# A nanobody at the surface of a structural protein

The target was a structural protein, or possibly one domain of it. Its binding site combined strands and loops bearing aromatic, polar and charged side chains.

Target sequence: MSTINGRACVVDGMPVDKVMSNGRLVYGRNLIKGSYDSSWGGITGNSGGTIQKVTMDSGEVALHVIGTNNSSGFYSFFNFPTSGNYVISVDVKGTGKVDRLGWENWAEPDQLAGMNPTSDWQRVSRTISFNGNAYAFDLYGTMDVYVRFFKLEKGTIATPWTPAPEDVLK

Starting nanobody: EVQLVESGGRLVRTGGSLRLSCAASGSVSNIMALGWFRQAPGKEREVVALIVTANDITWHADFVKGRFTISRDNAKNTVYLQMNSLKPEDTAVYYCAARNRYTFKTYWGQGTQVTVSS

The two are predicted to dock like this:
């Protein structure tokens, strides 16, 4: 039996990619190892963006990101095991304007949507049809924000945050 | 402006090794990351490995992990791809790429052919 409540779903100790309940997707496997403590590799500042890890009262580690223009903040690369559809989701709160939040395509110029942060956490998602090109995840803006609970999962529908199985099956 | 020149592609046998080189010149201080991509006939171009210029953190696609290694020289104007345990499915044109940190423009080299025979 699988369990879902911010925890990875396994069957007989083995991770599962998806769990359906009554025809609805209720769990997708988080592909980002180190999501709870923001410890994945390659968190990189851009254009004077500053990034600081902050342990929240509930125990998770958020990234405190300050950017000063529409290319200022951080970027990161993630692994996509196969071509196909993926969705990333993340909690955001803070002030200012996030000008870019989502997948930057290295192969060709693109435009990205932003968002308007508030003092409450908002969960934002972005889909990609991964085709083998390089994609960075960007978070840029004139902003002072906190971000947490990154989840990358197969498909087009974001599910509630859970850790990667690798982080909890050790 | 950044110019990228690849070299080192050739025919090798399955299980063989090969090192590709890419020399970058021009406005190299504006580059956020360097990388290797490949394109096999009838397929889309795909990322193989990346290296971040600010801190030398590397990323490798899962299909090459453990076999290919990206690196830079001490001057950091040349990027390498060490390719070990080559398979026929690694046959492709390999492209060097550089990403501008401000404009998000990607500069591409002209490619170097790698052919892995059975």
């Amino acid at each position: 039996m699988s369990t879902i409540n911010g925890r990875a779903c396994v069957v007989d100790g083995m991770p599962v990619d998806k769990v359906m309940s009554n025809g609805r997707l209720v769990y997708g496997r988080n592909l980002i190892k180190g999501s709870y403590d923001s410890s994945w590799g390659g968190i990189t500042g851009n254009s004077g963006g500053t990034i600081q890890k902050v342990t929240m009262d509930s125990g998770e580690v958020a990234l405190h990101v300050i950017g000063t223009n529409n290319s200022s903040g951080f970027y990161s690369f993630f692994n996509f095991p196969t071509s196909g559809n993926y969705v990333i989701s993340v909690d955001v709160k803070g002030t200012g304007k996030v000008d870019r939040l989502g997948w930057e395509n290295w192969a060709e110029p693109d435009q990205l949507a932003g968002m308007n942060p508030t003092s409450d956490w908002q969960r934002v998602s972005r889909t990609i049809s991964f085709n083998g090109n390089a994609y960075a995840f960007d978070l840029y803006g004139t902003m002072d924000v906190y971000v947490r609970f990154f989840k990358l999962e197969k498909g087009t529908i974001a599910t509630p945050w859970t850790p990667a199985p690798e982080d909890v099956l050790k | 402006e950044v110019q990228l020149v690849e070299s080192g592609g050739r025919l090798v046998r399955t299980g063989g090794s090969l090192r590709l080189s890419c020399a970058a010149s021009g406005s190299v201080s504006n580059i956020m990351a360097l990388g290797w991509f490949r394109q096999a006939p009838g397929k889309e171009r795909e990322v193989v490995a990346l290296i971040v210029t600010a801190n030398d953190i590397t990323w490798h696609a899962d299909f090459v992990k453990g076999r290919f290694t990206i690196s830079r020289d001490n001057a950091k104007n040349t990027v390498y791809l060490q390719m070990n345990s080559l398979k026929p499915e690694d046959t492709a044109v390999y492209y060097c790429a550089a990403r501008n940190r401000y404009t998000f423009k990607t500069y591409w080299g002209q490619g170097t052919q790698v052919t892995v025979s059975s």

All structures and outcomes came from computation rather than experiment. Numbering runs sequentially along each chain, not by an antibody scheme. Each candidate carried edits to the binder and was compared with the parent sequence, the best design up to that point.

## The binding loops around target Trp106 and Tyr75

Put simply, methionine in place of Ala33 weakened predicted binding. This CDR1 alanine had rested against target Trp106, and the candidate could not be placed reliably. There was probably too little room beside the indole ring for a longer side chain.

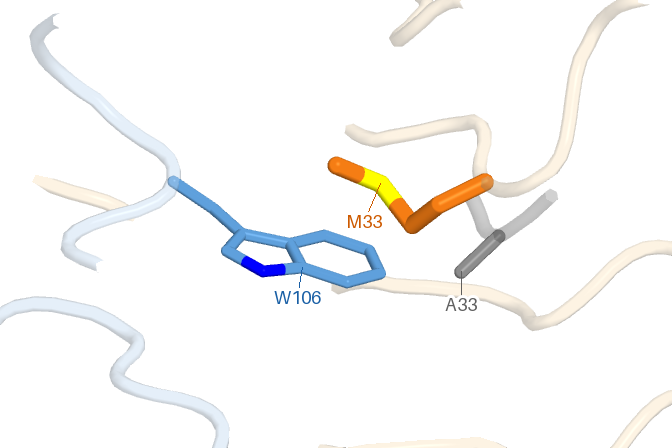
Methionine (orange) in place of Ala33 (gray), with target Trp106 in blue. The close-ups each come from a single predicted structure, whose polar contacts are dashed; some don't hold up in repeat predictions, and the text doesn't count them.

The binder bearing leucines in place of Arg99 and Arg101, plus methionine in place of Tyr102, was predicted to bind worse than the parent sequence. In CDR3, Arg99 had formed a salt bridge with target Glu104 and hydrogen bonds to the backbone of target Asn105 and Trp106. Leucine's side chain can do neither, which may explain why no convincing complex emerged, although no edit was isolated.

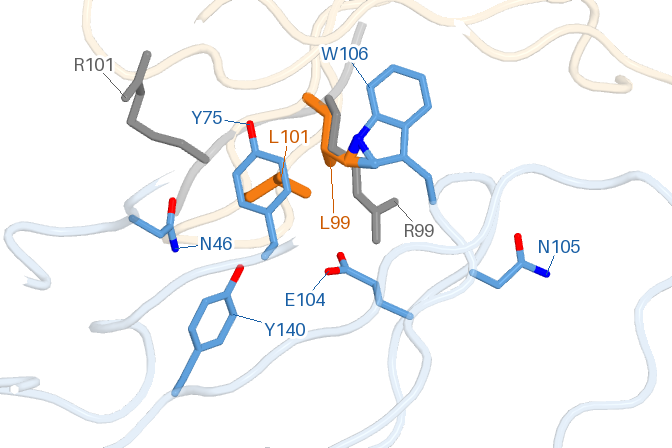
Leucines in place of Arg99 and Arg101, near target Asn46, Glu104 and Trp106.

After receiving proline in place of Leu50, tyrosine in place of Val52 and valine in place of Phe104, the binder was predicted to bind more loosely. Its position became uncertain. Leu50 had covered target Phe77 and Trp106, while Phe104 had nestled among target Ser71, Arg100, Glu104 and Tyr140. Lost packing, a backbone distorted by proline or crowding by tyrosine could each have contributed.

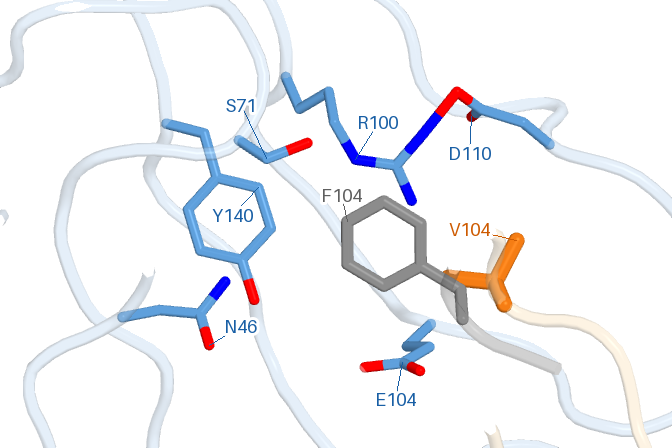
Valine in place of Phe104, among target Ser71, Arg100, Glu104 and Tyr140.

Modeling suggested that, with glycine in place of Ala33, tyrosine in place of Arg99 and glutamate in place of Arg101, the binder lost affinity. No dependable structure resulted. Removing both the methyl group against target Trp106 and the positive charge beside target Glu104 was a plausible cause.

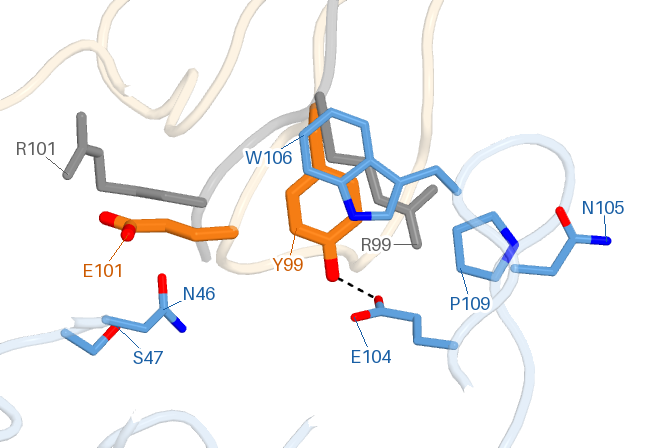
Tyrosine in place of Arg99 and glutamate in place of Arg101, near target Asn46, Glu104 and Trp106.

With phenylalanine in place of Val52, the modeled binder appeared to underperform the parent sequence. This CDR2 valine had only grazed target Thr44 and Tyr75, yet the candidate had no clear binding orientation. Light contact apparently did not mean room for a ring.

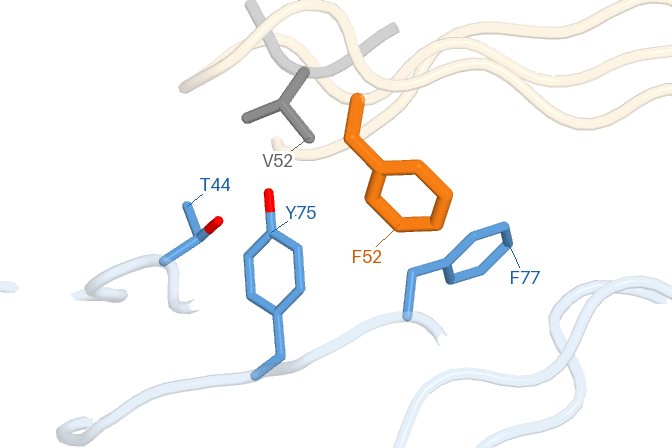
Phenylalanine in place of Val52, beside target Thr44, Tyr75 and Phe77.

## CDR3 and its neighbors across from target Glu104

Serine in place of Asn30, phenylalanine in place of Leu34 and lysine in place of Arg99 together tightened predicted binding, and all three were carried forward. Lys99 kept the salt bridge to target Glu104 and the hydrogen bond to target Asn105, but gave up the one to target Trp106. Binder Phe34 now brushed that tryptophan, and binder Ala97 and Thr106 settled against it, while Ser30 made no lasting contact. A closer fit around the indole may have helped, but no single edit could be credited.

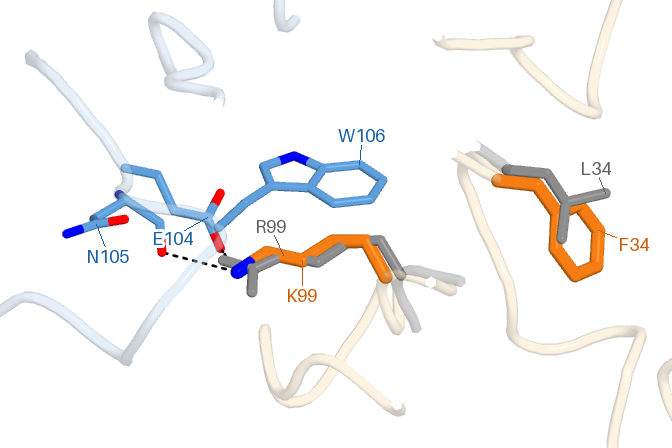
Lysine in place of Arg99 and phenylalanine in place of Leu34, with target Glu104, Asn105 and Trp106.

The binder bearing lysine in place of Arg101 was expected to stick about as well as the parent sequence, which was retained. Both residues bonded to target Asn46 through their own backbone, so the side chain probably mattered little.

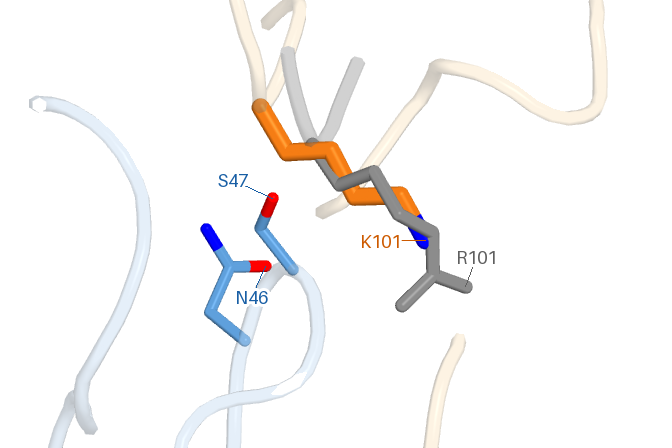
Lysine in place of Arg101, beside target Asn46 and Ser47.

After taking leucine in place of Phe34, serine in place of Trp59 and leucine in place of Thr106, the binder was expected to bind far more loosely. Trp59 had hydrogen-bonded to target Asn79, and Thr106 to the backbone of target Trp106. Serine has little reach and leucine lacks a hydroxyl, so both bonds may have gone, though the model was too uncertain to show this.

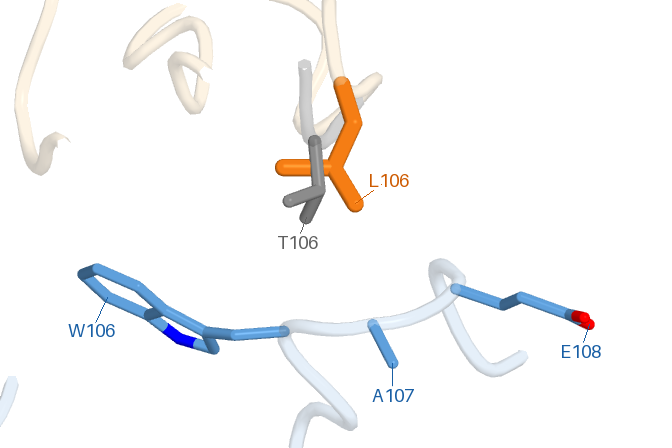
Leucine in place of Thr106, near target Trp106, Ala107 and Glu108.

Modeling suggested that tryptophan in place of Phe104 cost a great deal of affinity. The candidate found no trustworthy placement. The space that held the phenyl ring, between target Ser71, Arg100, Glu104 and Tyr140, presumably could not accept a larger aromatic group.

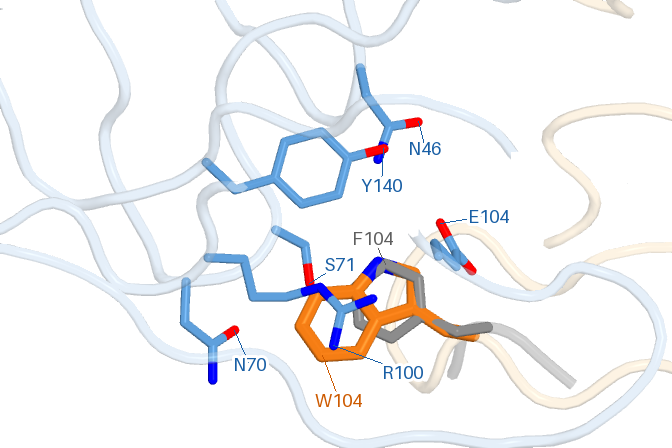
Tryptophan in place of Phe104, among target Ser71, Arg100, Glu104 and Tyr140.

## Along the target loop from Gly42 to Ser47

With alanine in place of Val52, the modeled binder appeared to outbind the parent sequence by a wide margin, and the edit was kept. The valine had by now come to lie against target Thr44 and Tyr75, and alanine preserved both contacts. Binder Asn55 and Trp59 gained packing against target Thr44 and Phe77, respectively, and binder Arg101 added a hydrogen bond to target Asn46. Together with the earlier phenylalanine and tyrosine results, this suggested that a small residue let its neighbors seat more closely.

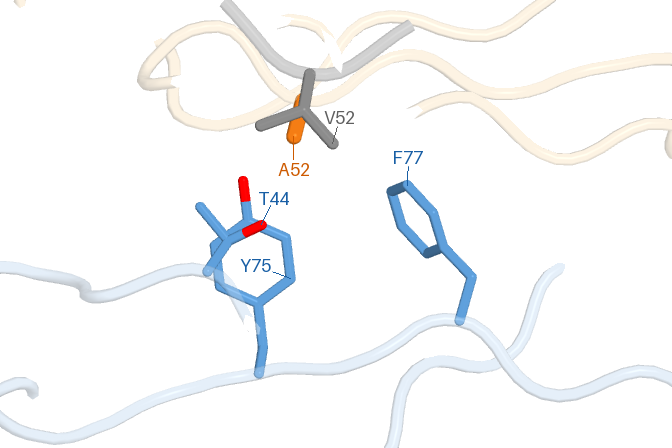
Alanine in place of Val52, beside target Thr44, Tyr75 and Phe77.

Isoleucine in place of Gly35, aspartate in place of Arg101 and glutamine in place of Tyr102 left predicted binding about the same and were not adopted. Ile35 pressed on target Trp106, the Asp101 backbone bonded to target Asn46, Ser47 and Ser71, and Gln102 also bonded to that Ser47. However, the binder shifted: its Met32 lost a backbone hydrogen bond to target Tyr75, and its Phe37 left target Trp106 and Ala134. Gains and losses seemed to cancel.

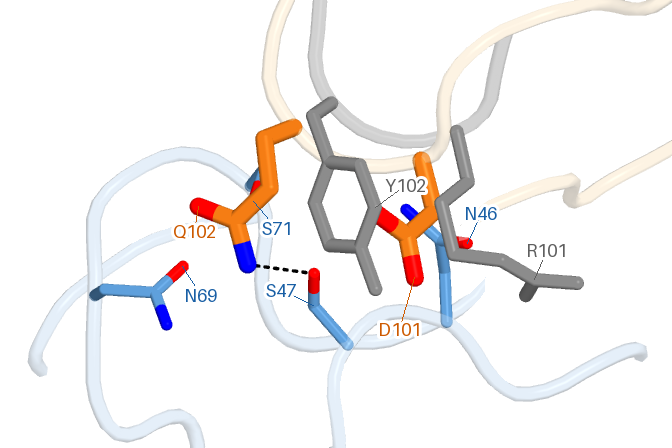
Aspartate in place of Arg101 and glutamine in place of Tyr102, near target Asn46, Ser47 and Ser71.

The binder bearing asparagine in place of Thr53 was predicted to stick far worse than the parent sequence. Threonine had only skimmed target Tyr75, and asparagine made no persistent contact. Nearby, binder Ala52 lost its packing on that tyrosine and binder Asn55 its hydrogen bond to target Thr44, suggesting that Thr53 supported the shape of CDR2.

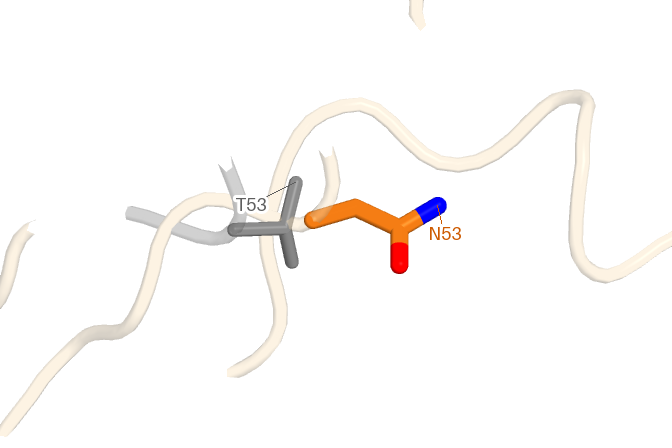
Asparagine in place of Thr53, with no target residue near enough to draw.

After receiving glutamine in place of Ile57, tryptophan in place of Lys99 and aspartate in place of Phe104, the binder was predicted to hold on far more weakly. No credible complex was obtained. The edits removed a hydrophobic partner for target Gly42, the charge paired with target Glu104 and the ring against target Tyr140, any of which could have mattered.

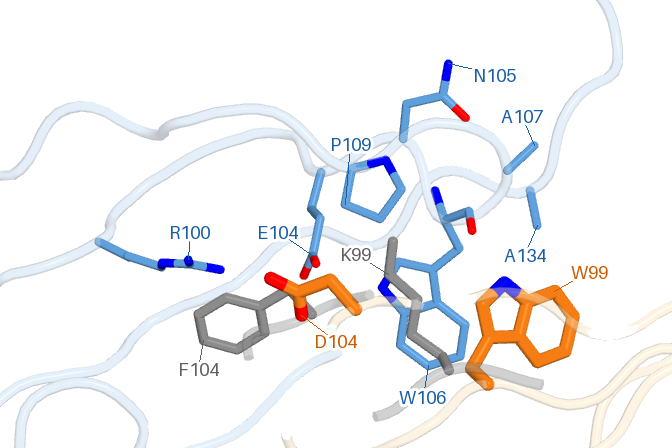
Tryptophan in place of Lys99 and aspartate in place of Phe104, near target Arg100, Glu104 and Trp106.

## The target's aromatic surface

Modeling suggested that arginine in place of Ala97 sharply reduced affinity. Alanine had sat against target Trp106, whereas arginine hydrogen-bonded to its backbone. The binder moved, breaking the bond from its Met32 to target Tyr75 and pulling its Phe37 off target Trp106 and Ala134. Those same losses had been tolerated earlier, so a bulky charge beside the indole may have been the added cost.

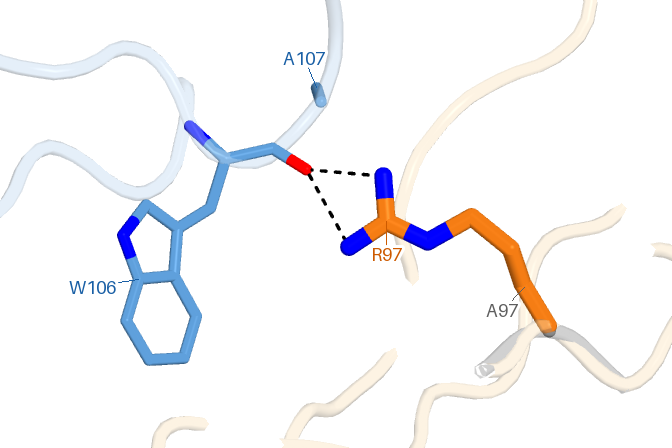
Arginine in place of Ala97, near target Trp106 and Ala107, with the old binder laid onto the new pose.

With tyrosine in place of Trp59, the modeled binder appeared to match the parent sequence, which stayed unchanged. Tyrosine still lay against target Phe77 and also reached target Asn79, so either aromatic ring seemed adequate.

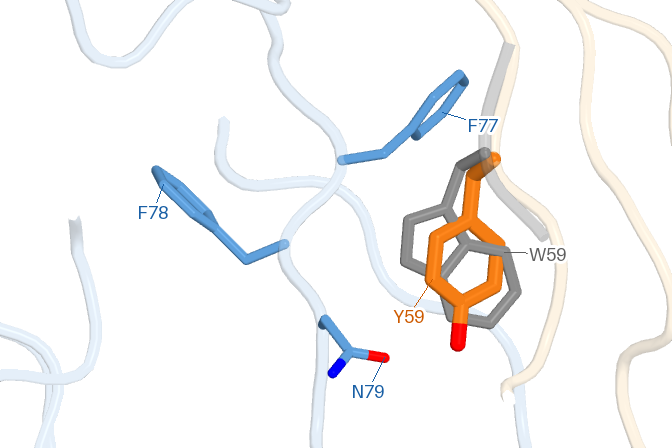
Tyrosine in place of Trp59, beside target Phe77, Phe78 and Asn79.

Put simply, phenylalanine in place of Met32 made predicted binding far weaker. Both residues packed against target Tyr75 and bonded to it through their backbone. Binder Asn55 lost its packing on target Thr44, while binder Asp62 gained a hydrogen bond to target Asn79. These modest changes did not explain so large a drop.

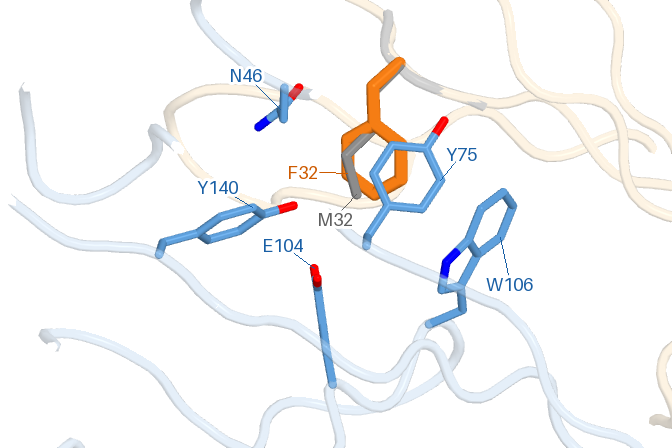
Phenylalanine in place of Met32, near target Tyr75, Trp106 and Tyr140.

## The interface as a whole

The best design carried serine in place of Asn30, phenylalanine in place of Leu34, alanine in place of Val52 and lysine in place of Arg99. Its interface was modeled with confidence, and it was predicted to bind far better than the starting nanobody.

Final sequence: EVQLVESGGRLVRTGGSLRLSCAASGSVSSIMAFGWFRQAPGKEREVVALIATANDITWHADFVKGRFTISRDNAKNTVYLQMNSLKPEDTAVYYCAAKNRYTFKTYWGQGTQVTVSS

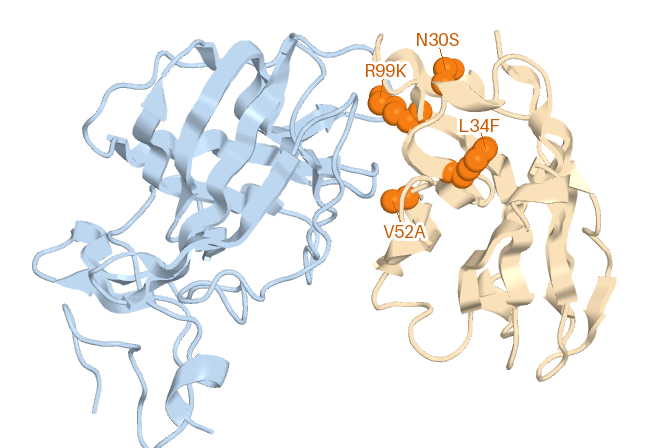
The final complex, with the target pale blue, the binder pale orange and the side chains that differ from the start as orange spheres.

The predictions favored a binder that surrounded target Trp106 with small residues at 33 and 97, hydrophobic Phe37 and Leu50, and a hydrogen-bonding threonine at 106. They also favored a positive charge at 99 facing target Glu104, phenylalanine at 104, and methionine at 32 and alanine at 52 against target Tyr75, with threonine kept at 53. In the framework, Val47 added a backbone hydrogen bond to target Gly132.

Binder position 59 accepted tryptophan or tyrosine, and position 101 tolerated some variation. The edits to avoid, according to the models, were added bulk at 32, 33, 52, 97 or 104, asparagine at 53 and, on the evidence of combined edits only, loss of the charge at 99.